Fitting a helical minibinder to a rubrerythrin domain

How does a small protein cover a patch of leucines, methionines and phenylalanines while accommodating the arginines and acidic residues around it? Oily side chains favor burial, but charged ones need water or a partner. That is the problem posed by this largely helical site on a bacterial rubrerythrin diiron-binding domain-containing protein.

The target sequence: MGVWYSSWKRFPERRMIFGRRERMFSIREILALAVKLEKNGERFYREAESRFKEPSLLSLLRWLADEELRHMDWFEHKRSEMKPAGEERDLEKIGDELLRDILGDQTFSLQEVDLSTIRDQVSLVDVAVEFESDTVLFYEMLLTLVDDKQTTDKLSEIIAEENNHIRSLRTFRTDSSGRSS

The starting binder, 74 residues long: NEEVEVLEELLEEMEEHVKKVGKRSDKYKEAVIKVLEIIEKLLEFILEESPEDAEETKDLIKYARKLIKEAKSN

Predicted starting complex, target first:
């Protein structure tokens, strides 16, 4: 006698119908958030280039900045191919406005990272690893909001690349620091 | 209501992110809270527009608020 409502709670496969989340969150707005995140990442690495002089670190930072720019370019290109905003359902309009107002403003920004407080290469690399790790988690959150297959496939690819960035940063940190004794 | 079911699914996925905020930057924590606030506000809109789902929607609003409180306290 009420058992049927309880059994619905754990049937995620029934809820995985593609396009369901676009009823509330347009792919266009998700792509705008991704562009902003990648642009902030590129800015961070470019600014770090200006503050440190070790050639191997500069090469790594430049490579990371170029990777962020490449990600940004894909998201921007995908966004530019989509139809202009048309008539939206009321719920989709509200969801998009909330995304724009809450997440798109300053929520996931490195602008508050003060590079002048970073004293050395180890500290810079640790901040970069934290940024890349948080970017992975943020993109995993964006995957919850989107069910467009091309976009989810690309987000998953970029997440894997961000994890490779983390490994590169950690390898640099270990090699540069050596086994200090 | 299909939108309510989607939002419940989103809240369950977001709970995994809430578990991680204490180990991450304040920026990540803020992002998690803001996504939860979006979900809460969408549920509030649905509650006002679809009274036939009111009980489930109210329960999900309470769940969203619980997750926000947990994220802020971590």

Each round mutates the parent sequence, meaning the best design so far. Every structure, gain, loss and tie described here is computed rather than measured. Mutations are always in the binder, and target residues are marked as such.

Problem: In round 1, does E12T make the binder bind the target better?

Solution: Yes, predicted binding goes up sharply. The helix 1 glutamate only grazes target K9, and the threonine has no lasting contact. Elsewhere, binder R24 and K27 gain salt bridges to target E140 and D134, and binder M14 reaches target T144, while some nearby packing is lost. The benefit therefore seems indirect. E12T joins the parent sequence.

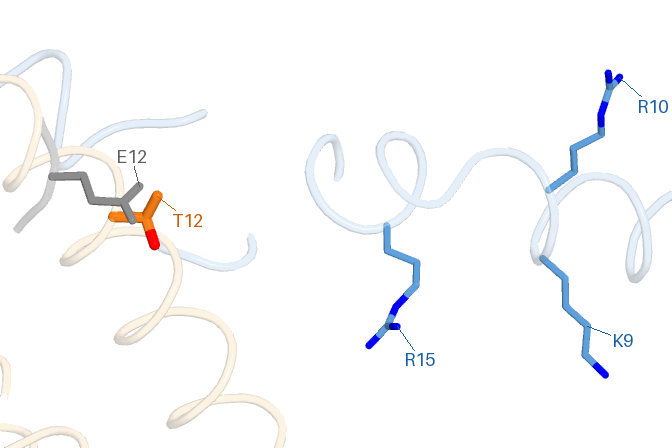
E12T near target K9, R10 and R15, with the old side chain gray, the new one orange and target residues blue. These views use one predicted model apiece and draw its polar contacts as dashes; the text goes by what most predictions agree on, which may be fewer bonds.

Problem: In round 2, will the target be bound less tightly after F45Y?

Solution: Yes, the prediction is looser binding. On helix 2, F45 rests against target D90, L91 and I94, while tyrosine keeps the hydrophobic partners but loses the aspartate. Its added hydroxyl may be awkward to accommodate on this mostly oily patch. The parent sequence keeps F45.

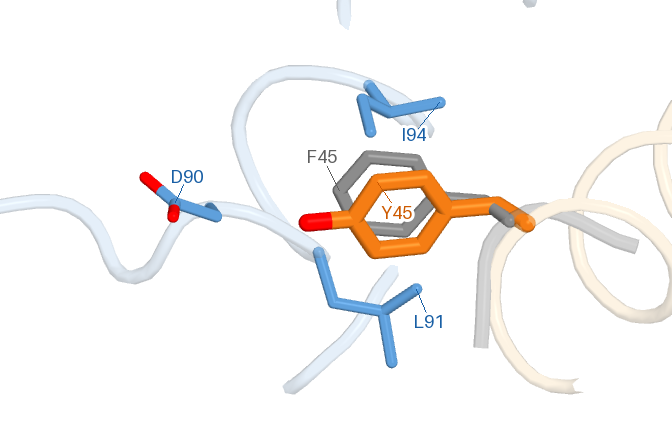
F45Y beside target D90, L91 and I94.

Problem: If the binder carried D26G in round 3, would its binding get stronger?

Solution: No, it is predicted to weaken instead. Neither residue at this loop position holds a target contact, but the salt bridges and M14 contact gained in round 1 disappear. A more flexible loop may unsettle its neighbors. D26 stays.

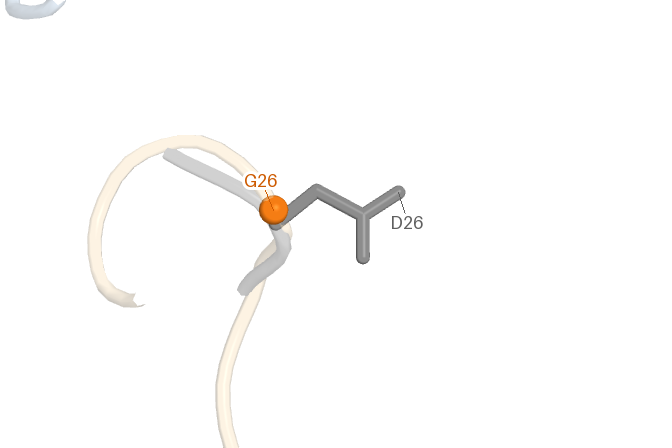
D26G, with the old binder laid onto the new pose and no target residue close enough to draw.

Problem: In round 4, is T12E/K66E a stronger or weaker binder than the parent sequence?

Solution: Weaker, by prediction, so the pair is dropped. The restored E12 brushes target Y5, and position 66 on helix 3 has no steady partner before or after. Binder E5 even gains a salt bridge to target R14, so the contacts do not explain the decline.

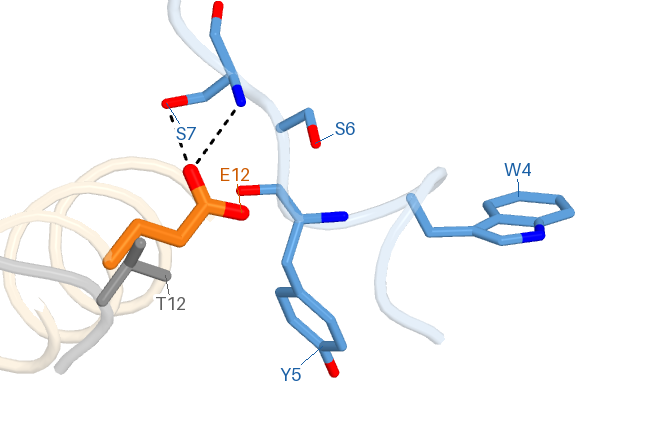
T12E near target W4, Y5, S6 and S7.

Problem: Does L42H/F45Y improve binding in round 5?

Solution: No, predicted binding is far worse. L42 on helix 2 nestles among target M24, F25, L91, I94 and L98. Histidine hydrogen-bonds to the backbone of target L91 but loses target M24, F25 and L98, while binder Y45 is left with only a glancing contact and the pose shifts. F45Y alone costs less, which suggests that a polar ring in this hydrophobic pocket adds damage. Neither mutation is kept.

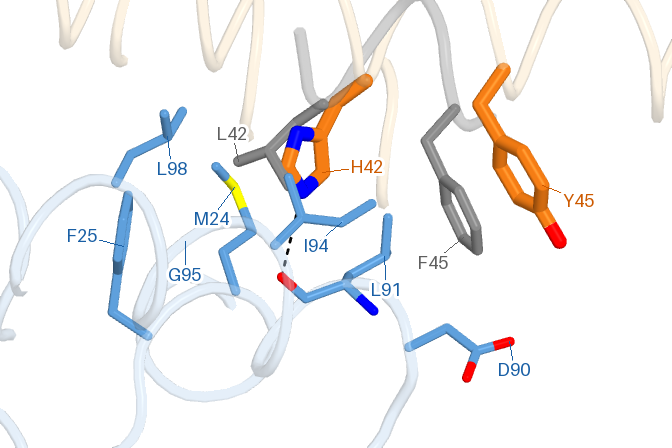
L42H/F45Y among target M24, F25, L91, I94 and L98.

Problem: In round 6, will E3D/A31G loosen the hold on the target?

Solution: No, the modelled hold tightens. On helix 1, the shorter aspartate keeps the salt bridges to target R23 and R89 and the contact with target L91. On helix 2, A31 lies against target L137 and M141, whereas glycine only skims the methionine. Binder H17 also loses target M141. These contacts offer no clear explanation, and neither mutation can be credited alone. Both enter the parent sequence.

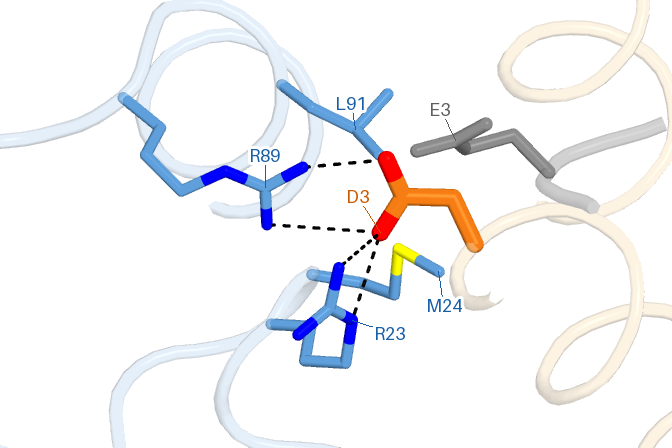
E3D with target R23, M24, R89 and L91.

Problem: If this new parent sequence carried D26G in round 7, would binding strengthen?

Solution: Yes, this time it is predicted to get stronger. The aspartate has no steady partner, and the glycine just reaches target D134. The pose shifts: binder L10, M14 and H17 pick up target F25, M141 and E140, respectively, though other contacts go, including the bridge from binder R24 to target E140. The same mutation hurts in round 3, so its effect depends on E3D/A31G. Perhaps the smaller residue at 31 lets a flexible loop settle differently. D26G is carried forward.

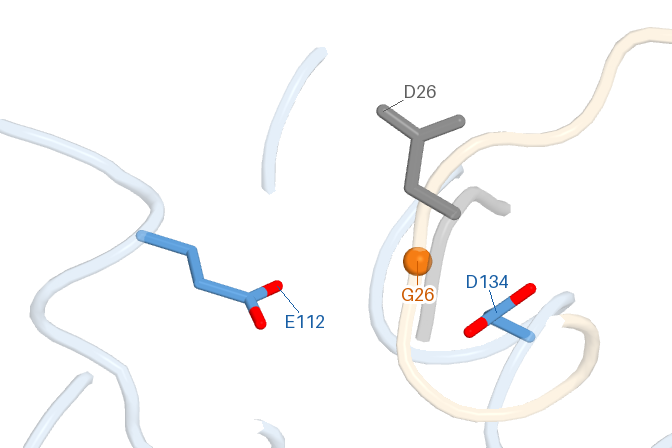
D26G near target E112 and D134, with the old binder laid onto the new pose.

Problem: In round 8, is Y28V/V35T stronger or weaker than the parent sequence?

Solution: Much weaker, in the prediction. Both positions lie on helix 2. V28 still meets target L137 and F138 but lacks the backbone hydrogen bond Y28 makes to target D134, and binder K27 loses its hold on target L37 and F131. T35 keeps target M141 and L145 while bringing a hydroxyl to these oily neighbors. Either the lost ring or the added polarity could be responsible, and both mutations are discarded.

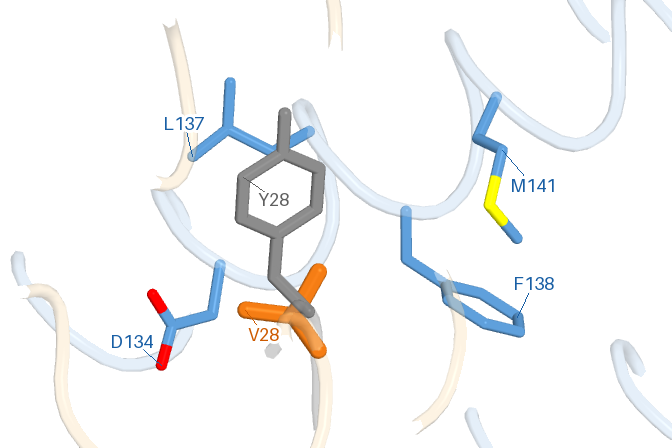
Y28V facing target D134, L137, F138 and M141.

Problem: Does K27I/K66E make for better binding in round 9?

Solution: No, predicted binding stays about the same, and the parent sequence stands. At the start of helix 2, K27 hydrogen-bonds to target T135 and the backbone of target F131. Isoleucine gives those up, keeps target L37, F108 and D134, and adds target F138. Hydrophobic contact may offset the lost bonds. Position 66 remains uninvolved.

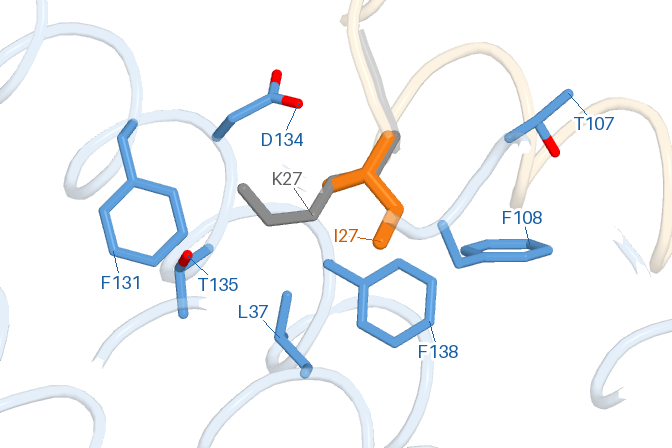
K27I among target L37, F108, F131, D134, T135 and F138.

Problem: In round 10, will the target be held less tightly after T12E?

Solution: No, about equally tightly, as modelled. T12 has no lasting contact, and the glutamate forms a salt bridge with target R10 without an overall gain. Threonine's large advantage in round 1 apparently depends on the surrounding design. T12 remains.

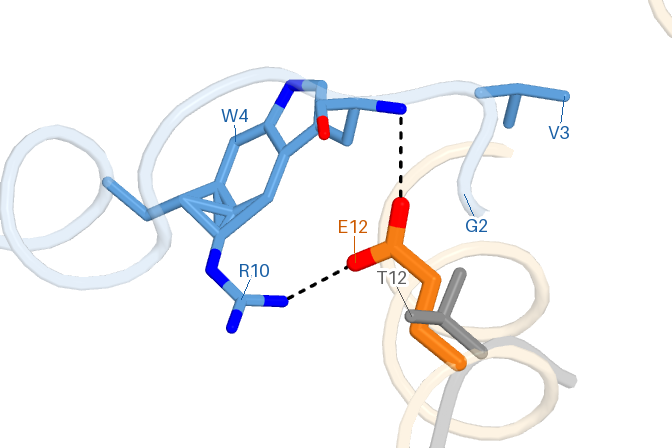
T12E near target G2, V3, W4 and R10.

Problem: If the binder carried L42K in round 11, would it bind more strongly?

Solution: No, binding is expected to weaken. Lysine retains the leucine's contacts with target L91 and I94, adds target M24 and F25, and hydrogen-bonds to the backbones of target M24 and L91. Burying a charge among hydrophobic residues probably costs more than those extra contacts repay. L42 stays.

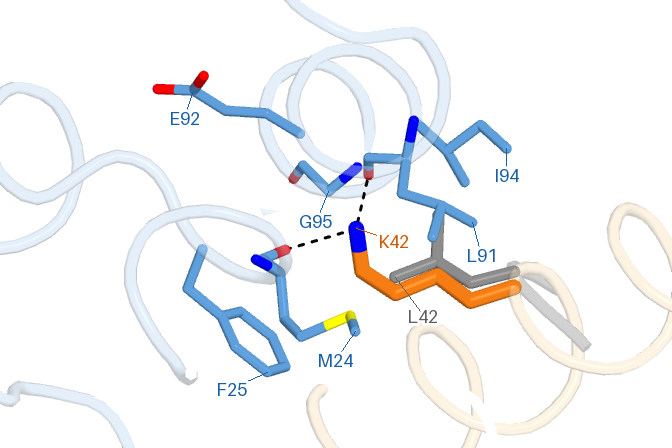
L42K among target M24, F25, L91 and I94.

Problem: In round 12, is K66E alone stronger or weaker than the parent sequence?

Solution: Neither, it is predicted to be about on par and is not adopted. Neither lysine nor glutamate at this helix 3 position engages the target, which fits the tie. A new salt bridge from binder E5 to target R20 brings no evident benefit.

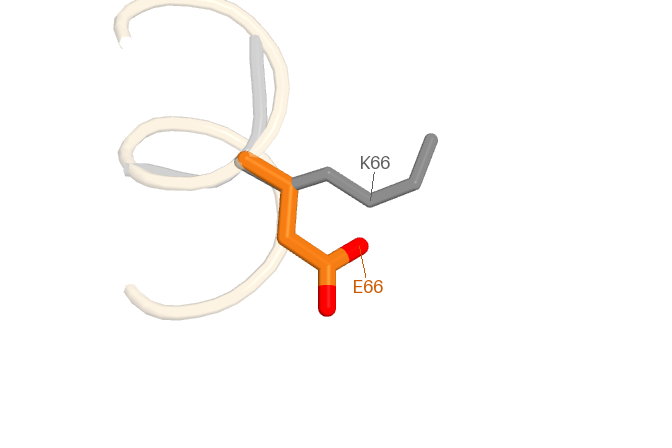
K66E, with no target residue close enough to draw.

Problem: Does Y28N help the binder bind in round 13?

Solution: No, predicted binding falls steeply. Asparagine keeps target L137 but loses target F138 and the backbone hydrogen bond to target D134. The pose shifts, and binder K27 again lets go of target L37 and F131. Together with round 8, this suggests that the large aromatic ring seats this end of helix 2. Y28 is retained.

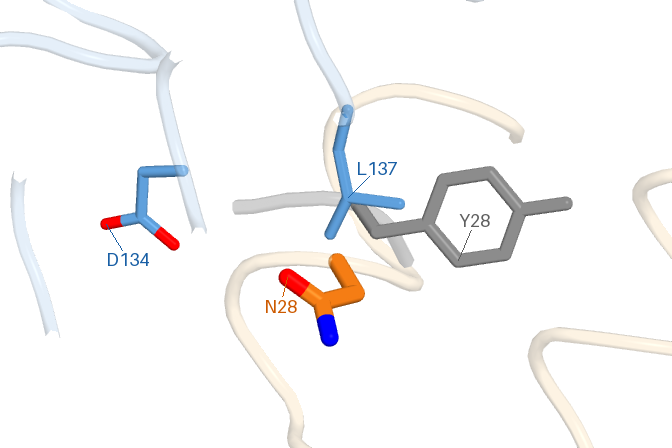
Y28N beside target D134 and L137, with the old binder laid onto the new pose.

Problem: In round 14, will T12E/K66E leave the target less tightly bound?

Solution: No, computed binding is essentially unchanged, and so is the parent sequence. Neither position has a steady target partner before or after. The pair hurts in round 4, but here it matches the ties seen for each mutation separately.

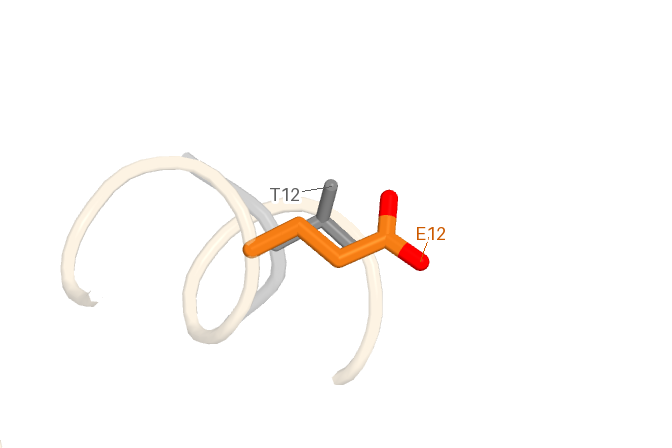
T12E, with no target residue near enough to show.

Problem: If the binder carried E30K in round 15, would binding get stronger?

Solution: No, it is predicted to stay about level. The helix 2 glutamate only grazes target T107, while lysine leans against target F108. Tolerance of a reversed charge suggests a peripheral position. E30 stays.

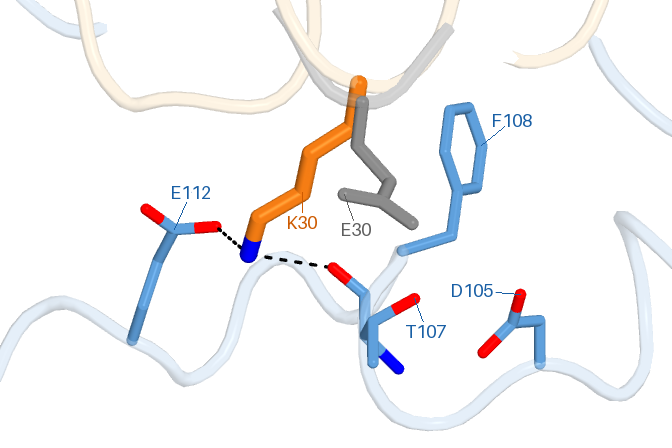
E30K near target D105, T107, F108 and E112.

Problem: In round 16, is E13S a stronger or weaker binder than the parent sequence?

Solution: Neither, the two are comparable in the prediction. On helix 1, serine trades a salt bridge with target R21 for contact with target T144. The bridge may be dispensable because binder E9 also pairs with that arginine. The mutation is not kept.

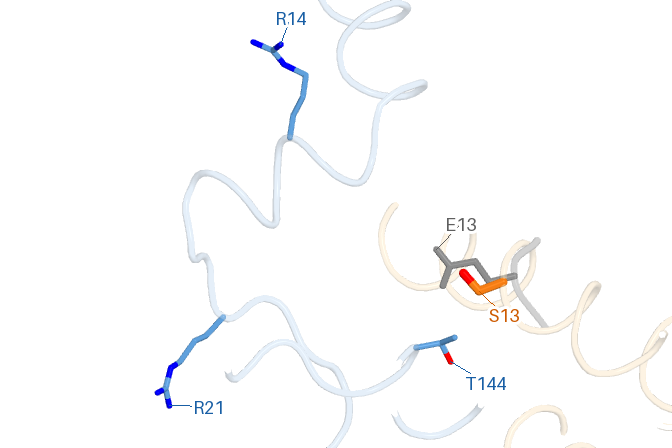
E13S with target R14, R21 and T144.

Problem: Does E9I/K34E improve binding in round 17?

Solution: No, predicted binding is far worse. E9 on helix 1 forms salt bridges with target R14 and R21, whereas isoleucine simply rests on target I17. On helix 2, K34E keeps target I102 and adds target F108, but replaces a salt bridge to target D105 with a like charge nearby. Lost charge pairing is the likely cause, though the two effects cannot be separated. Both mutations are rejected.

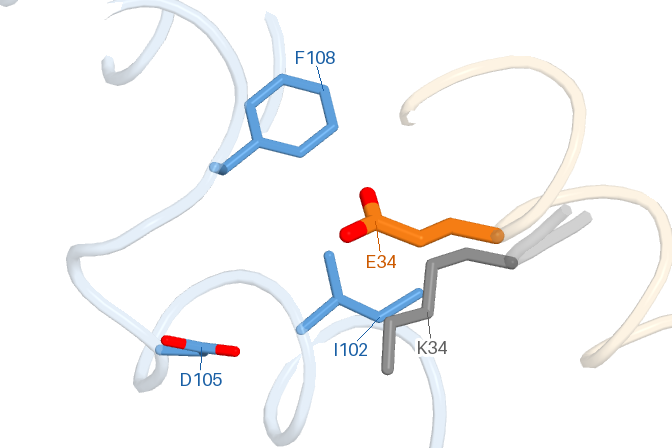
K34E beside target I102, D105 and F108.

Problem: In round 18, will the target be bound less tightly after E2I/L7I?

Solution: Yes, less tightly, by prediction. Early in helix 1, position 2 loses a faint contact with target R20. I7 meets target M24 just as L7 does, but binder D3 and V6 lose that methionine, and binder L10 loses target F25. Isoleucine branches close to the backbone and may disturb the helix's fit at either position. The pair is dropped.

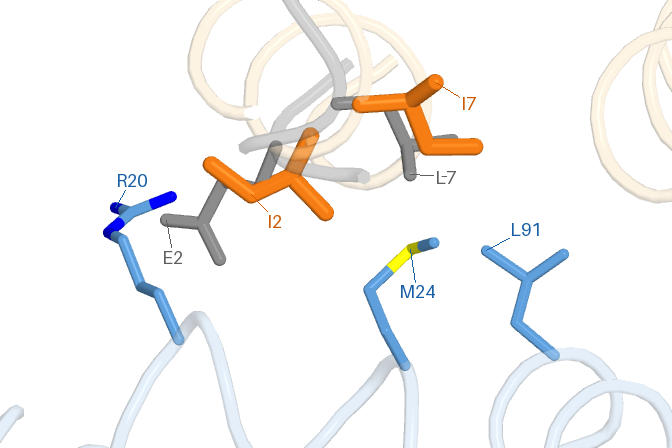
E2I/L7I near target R20, M24 and L91.

The best design overall comes from round 7 and carries E3D/E12T/D26G/A31G. It is predicted to bind far better than the start, with a confidently modelled interface.

Its sequence: NEDVEVLEELLTEMEEHVKKVGKRSGKYKEGVIKVLEIIEKLLEFILEESPEDAEETKDLIKYARKLIKEAKSN

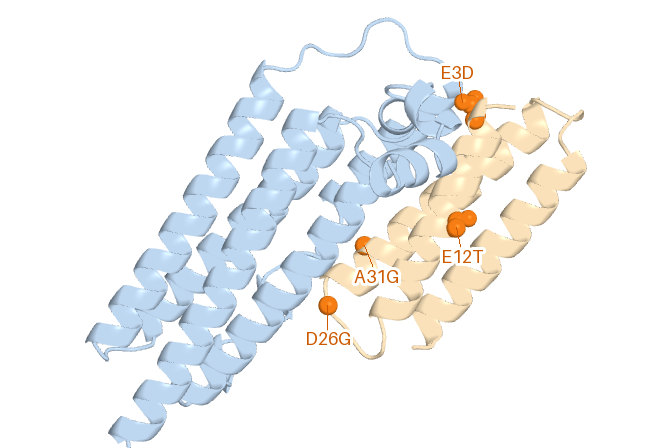
The final complex, with the target pale blue, the binder pale orange and side chains that differ from the start as orange spheres.

For this target, the predictions favor a hydrophobic face along binder helix 2. The best-supported choices are a large aromatic at 28 against target L137 and F138, and leucine at 42 and phenylalanine at 45 against target L91 and I94. Binder V32, V35 and I38 fill the stretch between, and V6, L7, L10 and M14 add oily contact from helix 1, though none of these is tested alone.

Around that core, the predictions favor complementary charges: acids at binder 3 and 9 for the target's arginines, and lysine at 34 for target D105, with the evidence coming from paired mutations. Binder positions 13, 27, 30 and 66 tolerate the substitutions tried. Glycine at 26 helps only once E3D/A31G is present, and threonine at 12 beats glutamate only in the earlier designs. The changes to avoid are shrinking Y28, adding polarity at 42 or 45, removing the salt bridges at 9 and 34 together, and pairing isoleucines at 2 and 7.